Designing a nanobody against Protein Gp38

The starting design is a 124-residue nanobody, modelled lying across a face of Protein Gp38 made mostly of beta strands.

Target sequence: MAGWVAGRMANAISIYANGGWFGIPNGWVADSCGIVSVHAEAVGGGGDLDAELYVNGTLESGHHAGNAGSWGASSLVGAGATVSFSIGKGSLNHFQFRRMQ

Starting nanobody: QVQLVESGGGMVQPGGSLRLSCAASGFTFSSYFMSWVRRAPGKGPEWVSTIDGRTGTTSYADSVKGRFTISRDNAKNTLYLQMNSLKPEDTALYYCTALEYPYGTYVQNIRHYWGQGTQVTVSS

Backbone model:
């Protein structure tokens, strides 16, 4: 709960997390409430990108386009959630988690 | 700059309904992942529901599936949580949150905004 005082003057508190992100395997089960982040890019930078983020087997976000460059998604998930990604075309840049305090 | 203001909380009996609202300003609403998170007395944060601002794709915690519906009105820059069939275990302070889309190869400095919360109390 720390850090929720001064930010309310702007009616928002930015929780800046310089550390605490760690790489997770595909299909990882979250051990706490936290943030999952995925980022992928097209092969060759301008080709097709076909990428999706799933939470508990349900599509959370996805991108399916030519001339795509890159795409990313993040979501807040609860303890016990299974997080996974699918890349049909493209390369994974990161799949990481940060626990919410 | 960024503001998230929750409203619509209150006291209801089990089986009742409430609709929470979150008025957002200071950012492009459709470029964020918007979520509801709740904190019951003495407990840590519990994720409730998320909507992807870019696509409208929704997701829910198992404990609220079928009873709660997340939605949004982009023109009003407002997020909603319709809560039906409320149970005593839904009692909590409910927060609206906004999570930045990761635009780069590295995950550092993703901003995550929280409102002050609105209290929901379900008691017999």
């Amino acid at each position: 709960m720390a850090g929720w005082v001064a930010g309310r003057m702007a009616n928002a508190i930015s929780i800046y997390a310089n550390g605490g992100w760690f790489g997770i395997p595909n299909g990882w089960v979250a051990d706490s409430c936290g943030i999952v982040s995925v980022h992928a890019e097209a092969v060759g930078g301008g080709g097709d990108l076909d990428a999706e983020l799933y939470v508990n087997g349900t599509l959370e976000s996805g991108h399916h386009a030519g001339n795509a460059g890159s795409w990313g998604a993040s979501s807040l998930v609860g303890a016990g959630a299974t997080v996974s990604f699918s890349i049909g075309k493209g390369s994974l840049n990161h799949f990481q988690f940060r626990r919410m305090q | 700059q960024v503001q998230l203001v929750e409203s619509g909380g209150g006291m209801v009996q089990p089986g009742g309904s409430l609709r929470l609202s979150c008025a957002a300003s200071g950012f492009t609403f459709s470029s964020y992942f918007m979520s509801w998170v709740r904190r019951a007395p003495g407990k840590g944060p519990e994720w409730v529901s998320t909507i992807d601002g870019r696509t409208g794709t929704t997701s829910y915690a198992d404990s609220v599936k079928g009873r709660f519906t997340i939605s949004r009105d982009n023109a009003k820059n407002t997020l909603y949580l319709q809560m039906n069939s409320l149970k005593p275990e839904d009692t909590a302070l409910y927060y609206c949150t906004a999570l930045e889309y990761p635009y780069g190869t590295y995950v550092q400095n993703i901003r995550h905004y929280w409102g002050q919360g609105t209290q929901v109390t379900v008691s017999s």

Residues are numbered sequentially along each chain, not by an antibody scheme. Of the nanobody's three binding loops, CDR1 rests Phe33 on the target's strands, while CDR2 hydrogen bonds to target Glu60 and Ser61. The long CDR3 sets Leu99 against target Ile35, Ser74 and Ser75, and Val107 and Ile110 against target Trp21. The framework also takes part, with Pro45 and Trp114 on target Met100, and Val37 and Trp47 on target Leu76.

All structures and outcomes are computed rather than measured, with each mutation's effect inferred from the predicted interface. Each round mutates the baseline, the best design so far, and is compared with it.

In round 1, D52N+T57R in CDR2 is computed to be favorable and becomes the baseline. Asp52 hydrogen bonds to target Ser61, whereas Asn52 only grazes target Glu60. Position 57 trades packing against Glu60 for a hydrogen bond to the backbone of target Leu59, and the nanobody shifts. A more positive loop plausibly suits the acidic Glu60, though neither mutation can be credited alone.

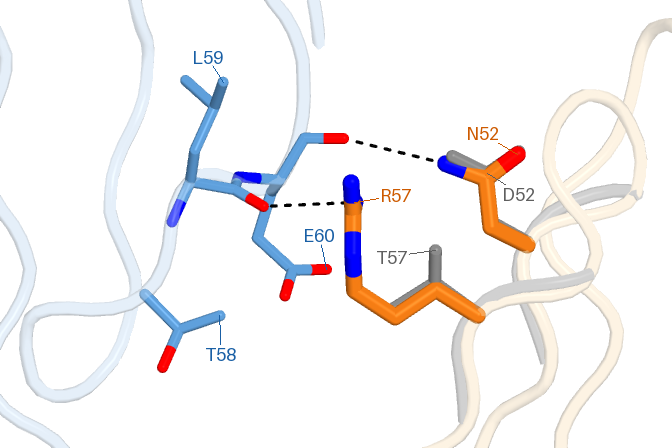
D52N+T57R beside target Thr58, Leu59 and Glu60, with old side chains gray, new ones orange and target residues blue. Dashes in these pictures mark polar contacts in a single prediction; some don't hold up in repeat predictions, and the text doesn't count them.

Round 2 tries H112L in CDR3, which is computed to be favorable and is carried forward. Leucine gives up histidine's hydrogen bond to target Tyr16 but stays against target Ile35 and Met100. The pose adjusts, bringing binder Trp114 onto target Ile13. A nonpolar side chain probably matches these greasy neighbors better than a polar ring does.

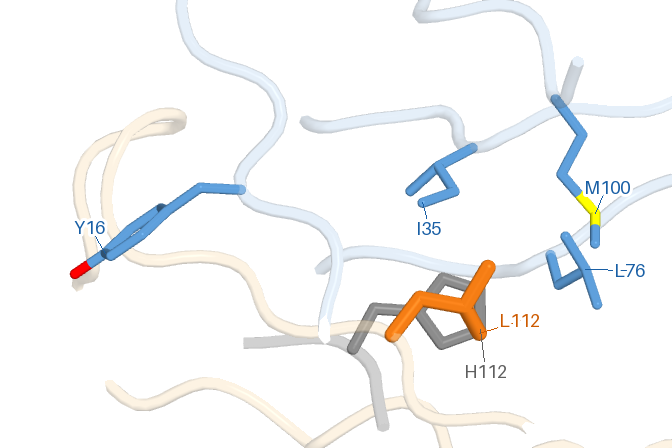
H112L among target Tyr16, Ile35, Leu76 and Met100.

The CDR3 pair N109I+I110F, in round 3, is computed to be strongly unfavorable. Position 109 moves from the edge of target Tyr16 onto Ile15, and Phe110 keeps target Trp21 while adding Tyr16, Ser37 and Ser74. However, binder Val107 loses target Trp21 and His94, and binder Leu112 loses target Ile35. The bulky ring may make its contacts at the expense of better packing nearby.

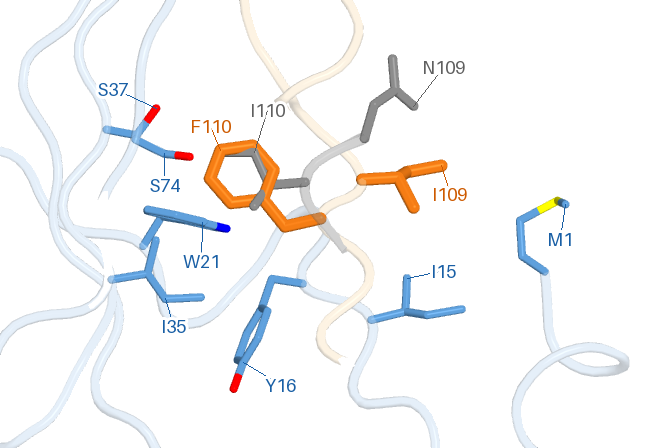
N109I+I110F with target Ile15, Tyr16, Trp21, Ser37 and Ser74.

Round 4 brings V107L+I110G, also in CDR3, and the result is computed to be unfavorable. Both positions let go of target Trp21: Leu107 finds no lasting partner, and Gly110 just brushes target Ser74. Binder Asn109 moves onto Trp21, but a polar amide is probably poor cover for that aromatic ring.

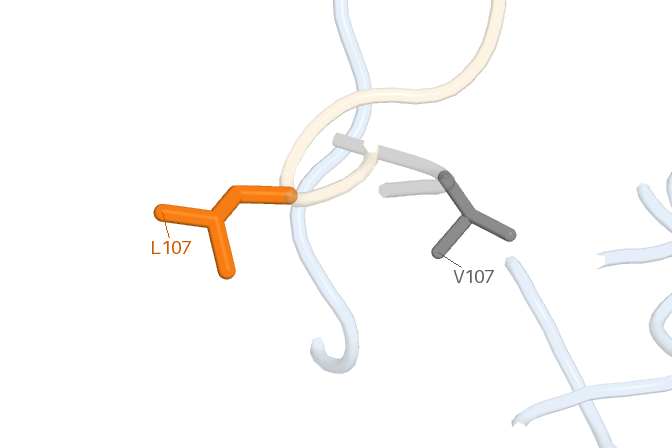
V107L, with no target residue close enough to be drawn.

In round 5, Y103F in CDR3 is computed to be neutral, and a neutral result leaves the baseline in place. Tyr103 has no stable contact and Phe103 scarcely reaches target Gly72, so the hydroxyl seems to contribute little.

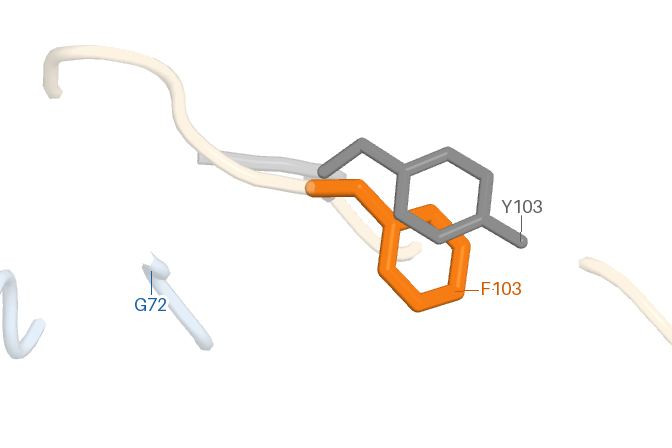
Y103F near target Gly72.

Round 6 makes the single CDR3 mutation I110M, computed to be unfavorable. Methionine retains target Trp21 and also reaches Ile15 and Ser74, while binder Phe33 slips off target Ser75. The contacts alone do not explain the decline. Branched isoleucine may fit more snugly than a flexible chain, which costs more entropy to hold still.

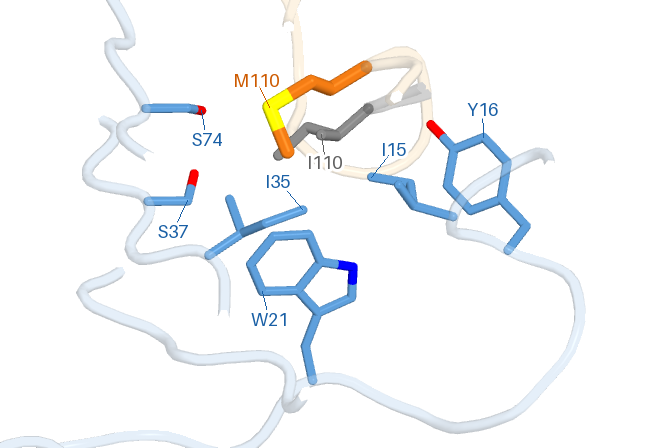
I110M with target Ile15, Trp21, Ile35 and Ser74.

V107P, the CDR3 mutation of round 7, is computed to make no real difference. Proline lies against target Trp21 and His94 as valine does, suggesting that either compact, nonpolar residue can fill this spot.

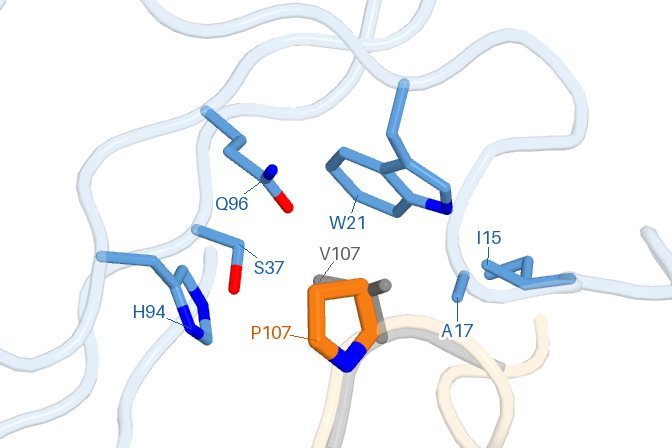
V107P beside target Trp21, His94 and Gln96.

Round 8 combines CDR1 and CDR3 mutations in F33R+T105S and is computed to be neutral. Position 33 exchanges packing on target Ser75 for a salt bridge with target Glu60. Position 105 stays at the fringe of target His39, which binder Tyr106 now leaves. The new charge pair may merely offset the lost packing.

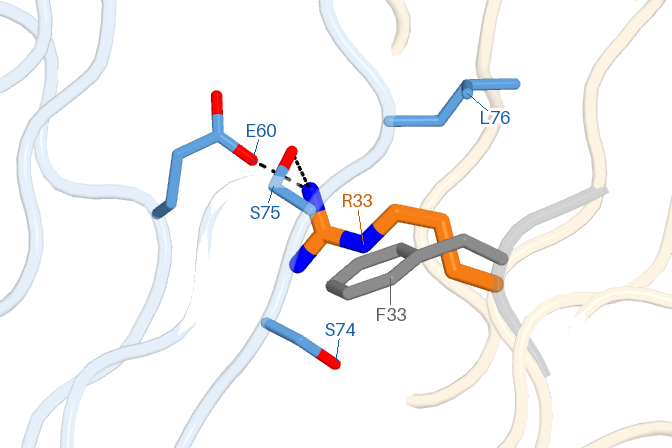
F33R with target Glu60, Ser74, Ser75 and Leu76.

For round 9, E100G+Y113T in CDR3 is computed to leave the design about level. Position 100 skims target Ser74 before and after, and position 113 loses a faint contact with target Ile13. Although the pose moves, neither original side chain appears to bear much load.

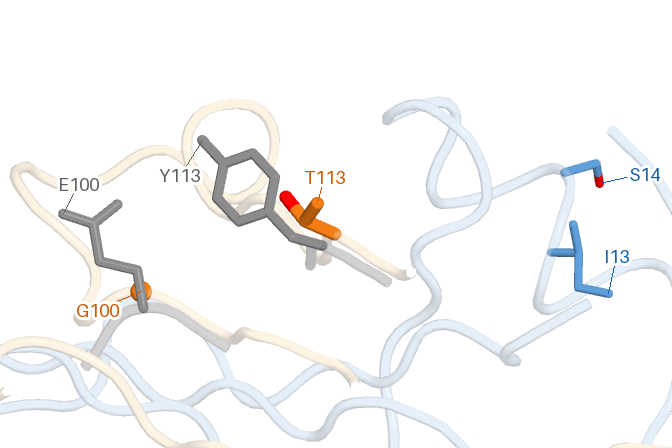
E100G+Y113T, shown with target Ile13 and Ser14.

Round 10 introduces L99V+L112K in CDR3, computed to be strongly unfavorable. In the baseline both leucines press on target Ile35, with Leu99 also covering target Ser74 to Leu76 and Leu112 meeting target Met100. The variant cannot be placed reliably, so its contacts are unknown. Shortening one side chain and charging the other could each spoil this largely nonpolar patch.

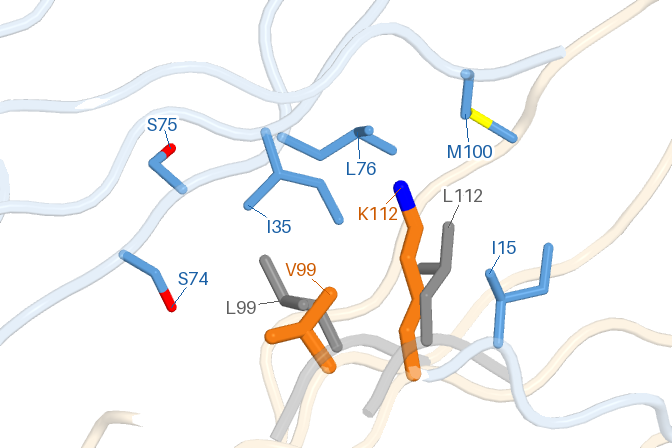
L99V+L112K laid onto the earlier pose, with target Ile35, Ser74, Leu76 and Met100.

In round 11, the CDR3 pair N109L+Y113I is computed to be neutral. Leu109 loses asparagine's slight contact with target Tyr16, and Ile113, like tyrosine, only grazes the target around Ile13. Nonpolar side chains presumably offer little where they have so little to pack against.

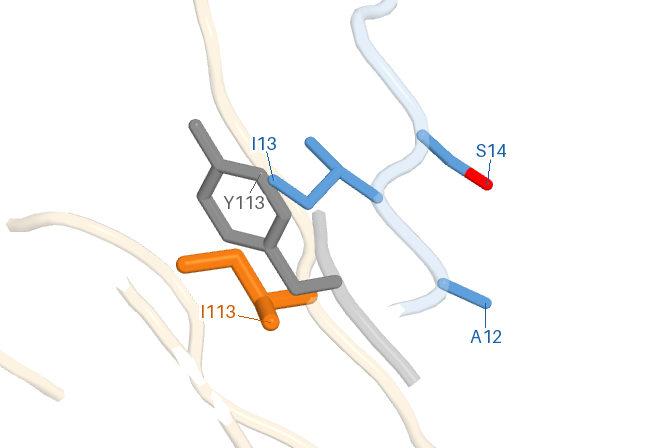
Y113I near target Ala12, Ile13 and Ser14.

Round 12 tests Q108V in CDR3, with essentially no computed change. The hydrogen bond from this residue's backbone to target Tyr16 disappears, and valine finds no partner. The nanobody also shifts, lifting its Val107 off target Trp21 and His94. The contacts do not explain why these losses are tolerated.

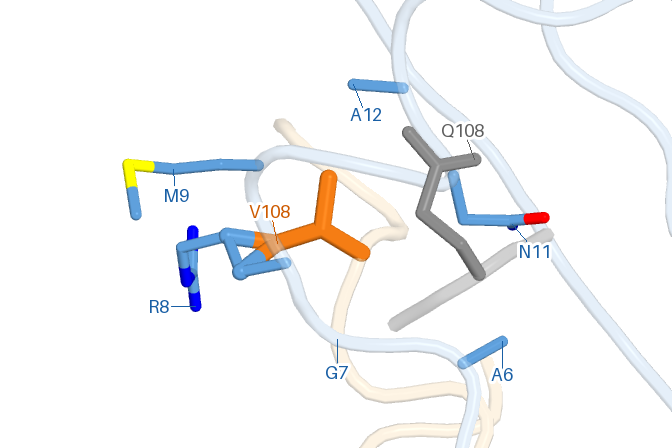
Q108V with target Arg8, Met9, Asn11 and Ala12, the old binder laid onto the new pose.

Y106T in CDR3 follows in round 13 and is computed to be neutral. The tyrosine ring rests on target His39, which the shorter threonine hardly reaches. Binder Ile110 gains target Ile35 as binder Val107 loses target His94, so small changes may cancel.

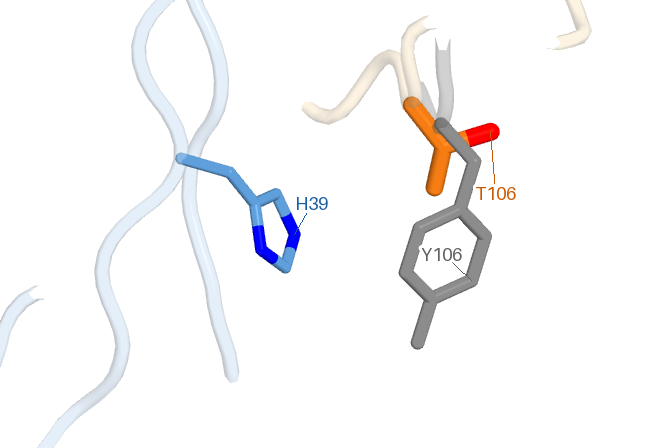
Y106T beside target His39.

Round 14 pairs CDR2 and CDR3 mutations in R54K+Y101V, computed to be about even with the baseline. Arg54 brushes target Ser61 and Tyr101 hydrogen bonds to it, while neither replacement holds a contact. That bond seems dispensable, perhaps because water can satisfy the serine instead.

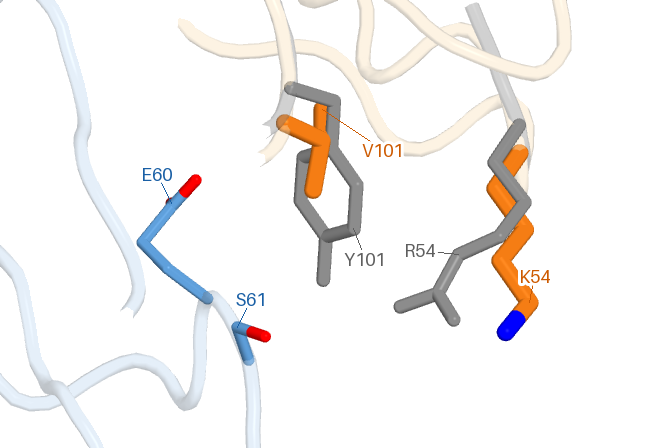
R54K+Y101V with target Glu60 and Ser61.

In round 15, R57T+T105S, spanning the same two loops, is computed to be neutral. Restoring Thr57 removes the hydrogen bond to the backbone of target Leu59. Ser105 remains loosely near target His39 and also skims Ser70 to Gly72. This casts doubt on Arg57's bond as the source of the gain in round 1.

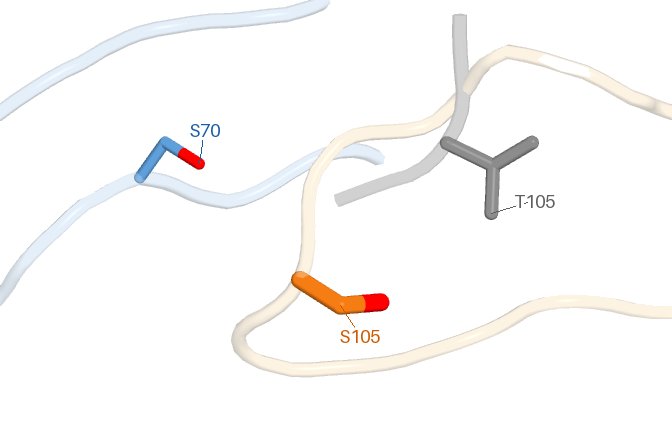
T105S near target Ser70.

Round 16 places L99D in CDR3, and the effect is computed to be strongly unfavorable. Leucine's packing across target Ile35, Ser74, Ser75 and Leu76 gives way to a hydrogen bond with Ser74. The likely cost is twofold: nonpolar contact is lost, and a carboxylate must shed water without a positive partner. This mutation isolates the importance of position 99, which round 10 could not.

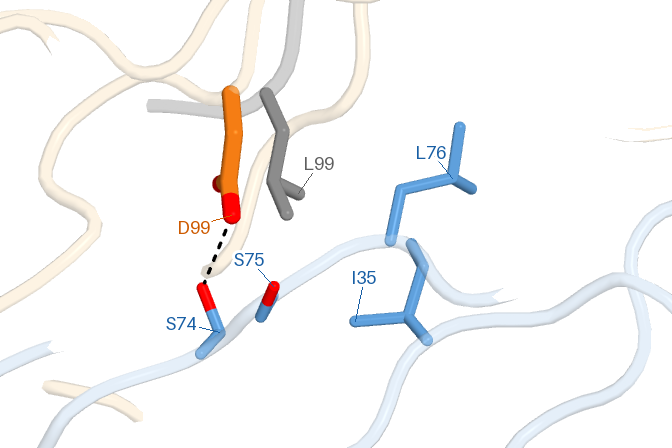
L99D among target Ile35, Ser74, Ser75 and Leu76.

R57N+N109H, in CDR2 and CDR3, is computed to be neutral in round 17. The bond to target Leu59 and the light touch on target Tyr16 both vanish without replacement. Both positions again look tolerant in this baseline.

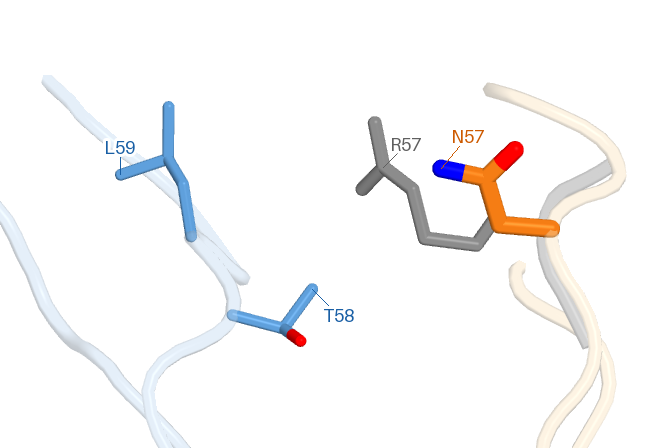
R57N near target Thr58 and Leu59.

Round 18 makes N52R+T105L, in CDR2 and CDR3, which is computed to be favorable and becomes the baseline. Where Asn52 hardly meets target Glu60, Arg52 lies against it and forms a salt bridge. Where Thr105 only brushes target His39, Leu105 packs against His39, Ser70 and Trp71, and its backbone hydrogen bonds to His39. Binder Pro102 also gains a backbone hydrogen bond with target Ser74. Both longer side chains seem to close gaps, though this round cannot divide the credit.

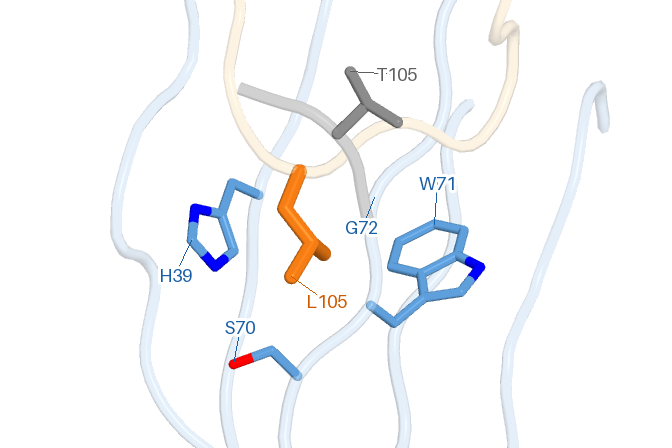
T105L with target His39, Ser70, Trp71 and Gly72.

In round 19, R52G in CDR2 is computed to be unfavorable, so Arg52 stays. Glycine loses both the packing and the salt bridge with target Glu60. Since Leu105 is unchanged, this suggests that Arg52 contributes in its own right, although glycine may also loosen the loop.

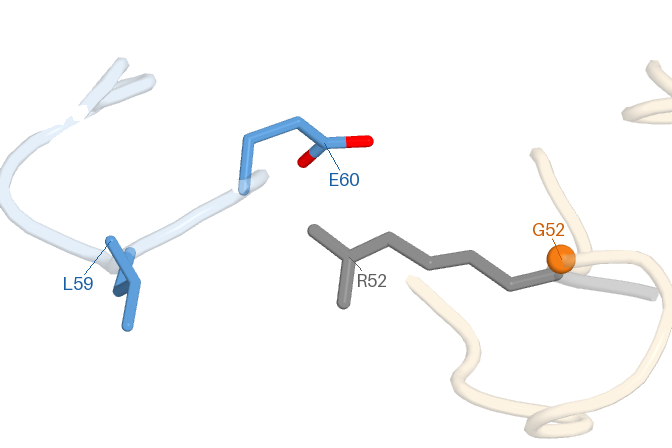
R52G beside target Leu59 and Glu60.

The best design is that of round 18, which carries D52R+T57R+T105L+H112L relative to the start. It is computed to be far more favorable than the starting design, and its interface is predicted with confidence.

Final nanobody: QVQLVESGGGMVQPGGSLRLSCAASGFTFSSYFMSWVRRAPGKGPEWVSTIRGRTGRTSYADSVKGRFTISRDNAKNTLYLQMNSLKPEDTALYYCTALEYPYGLYVQNIRLYWGQGTQVTVSS

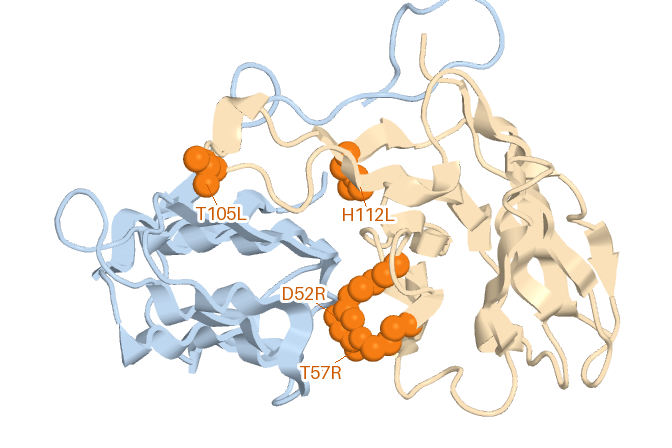
The final complex, with the target pale blue, the binder pale orange and side chains that differ from the start as orange spheres.

Against this target, the predictions favor a nonpolar CDR3 core: Leu99 on target Ile35 and Ser75, Leu112 on target Ile13, Ile35 and Met100, and Ile110 on target Trp21, with valine or proline alongside at 107. Framework Val37, Pro45, Trp47 and Trp114 extend this surface, though no round tests them. Around the core, the predictions favor Arg52 facing target Glu60, together with Leu105 against target His39 and Trp71, whose separate contribution is unknown. Binder Arg57 also pairs with Glu60 in the final model, but is replaceable in the earlier baseline.

The changes to avoid in the binder are aspartate at 99, a shortened 99 combined with a charged 112, and glycine at 52. Ile110 is best kept, since every variant replacing it is computed to be unfavorable. The substitutions tried at binder positions 100, 103, 106, 108 and 113 make little difference. Extra contacts alone do not improve predicted binding, which appears to depend on well-fitted nonpolar side chains over target Ile35 and Trp21 and a positive charge within reach of target Glu60.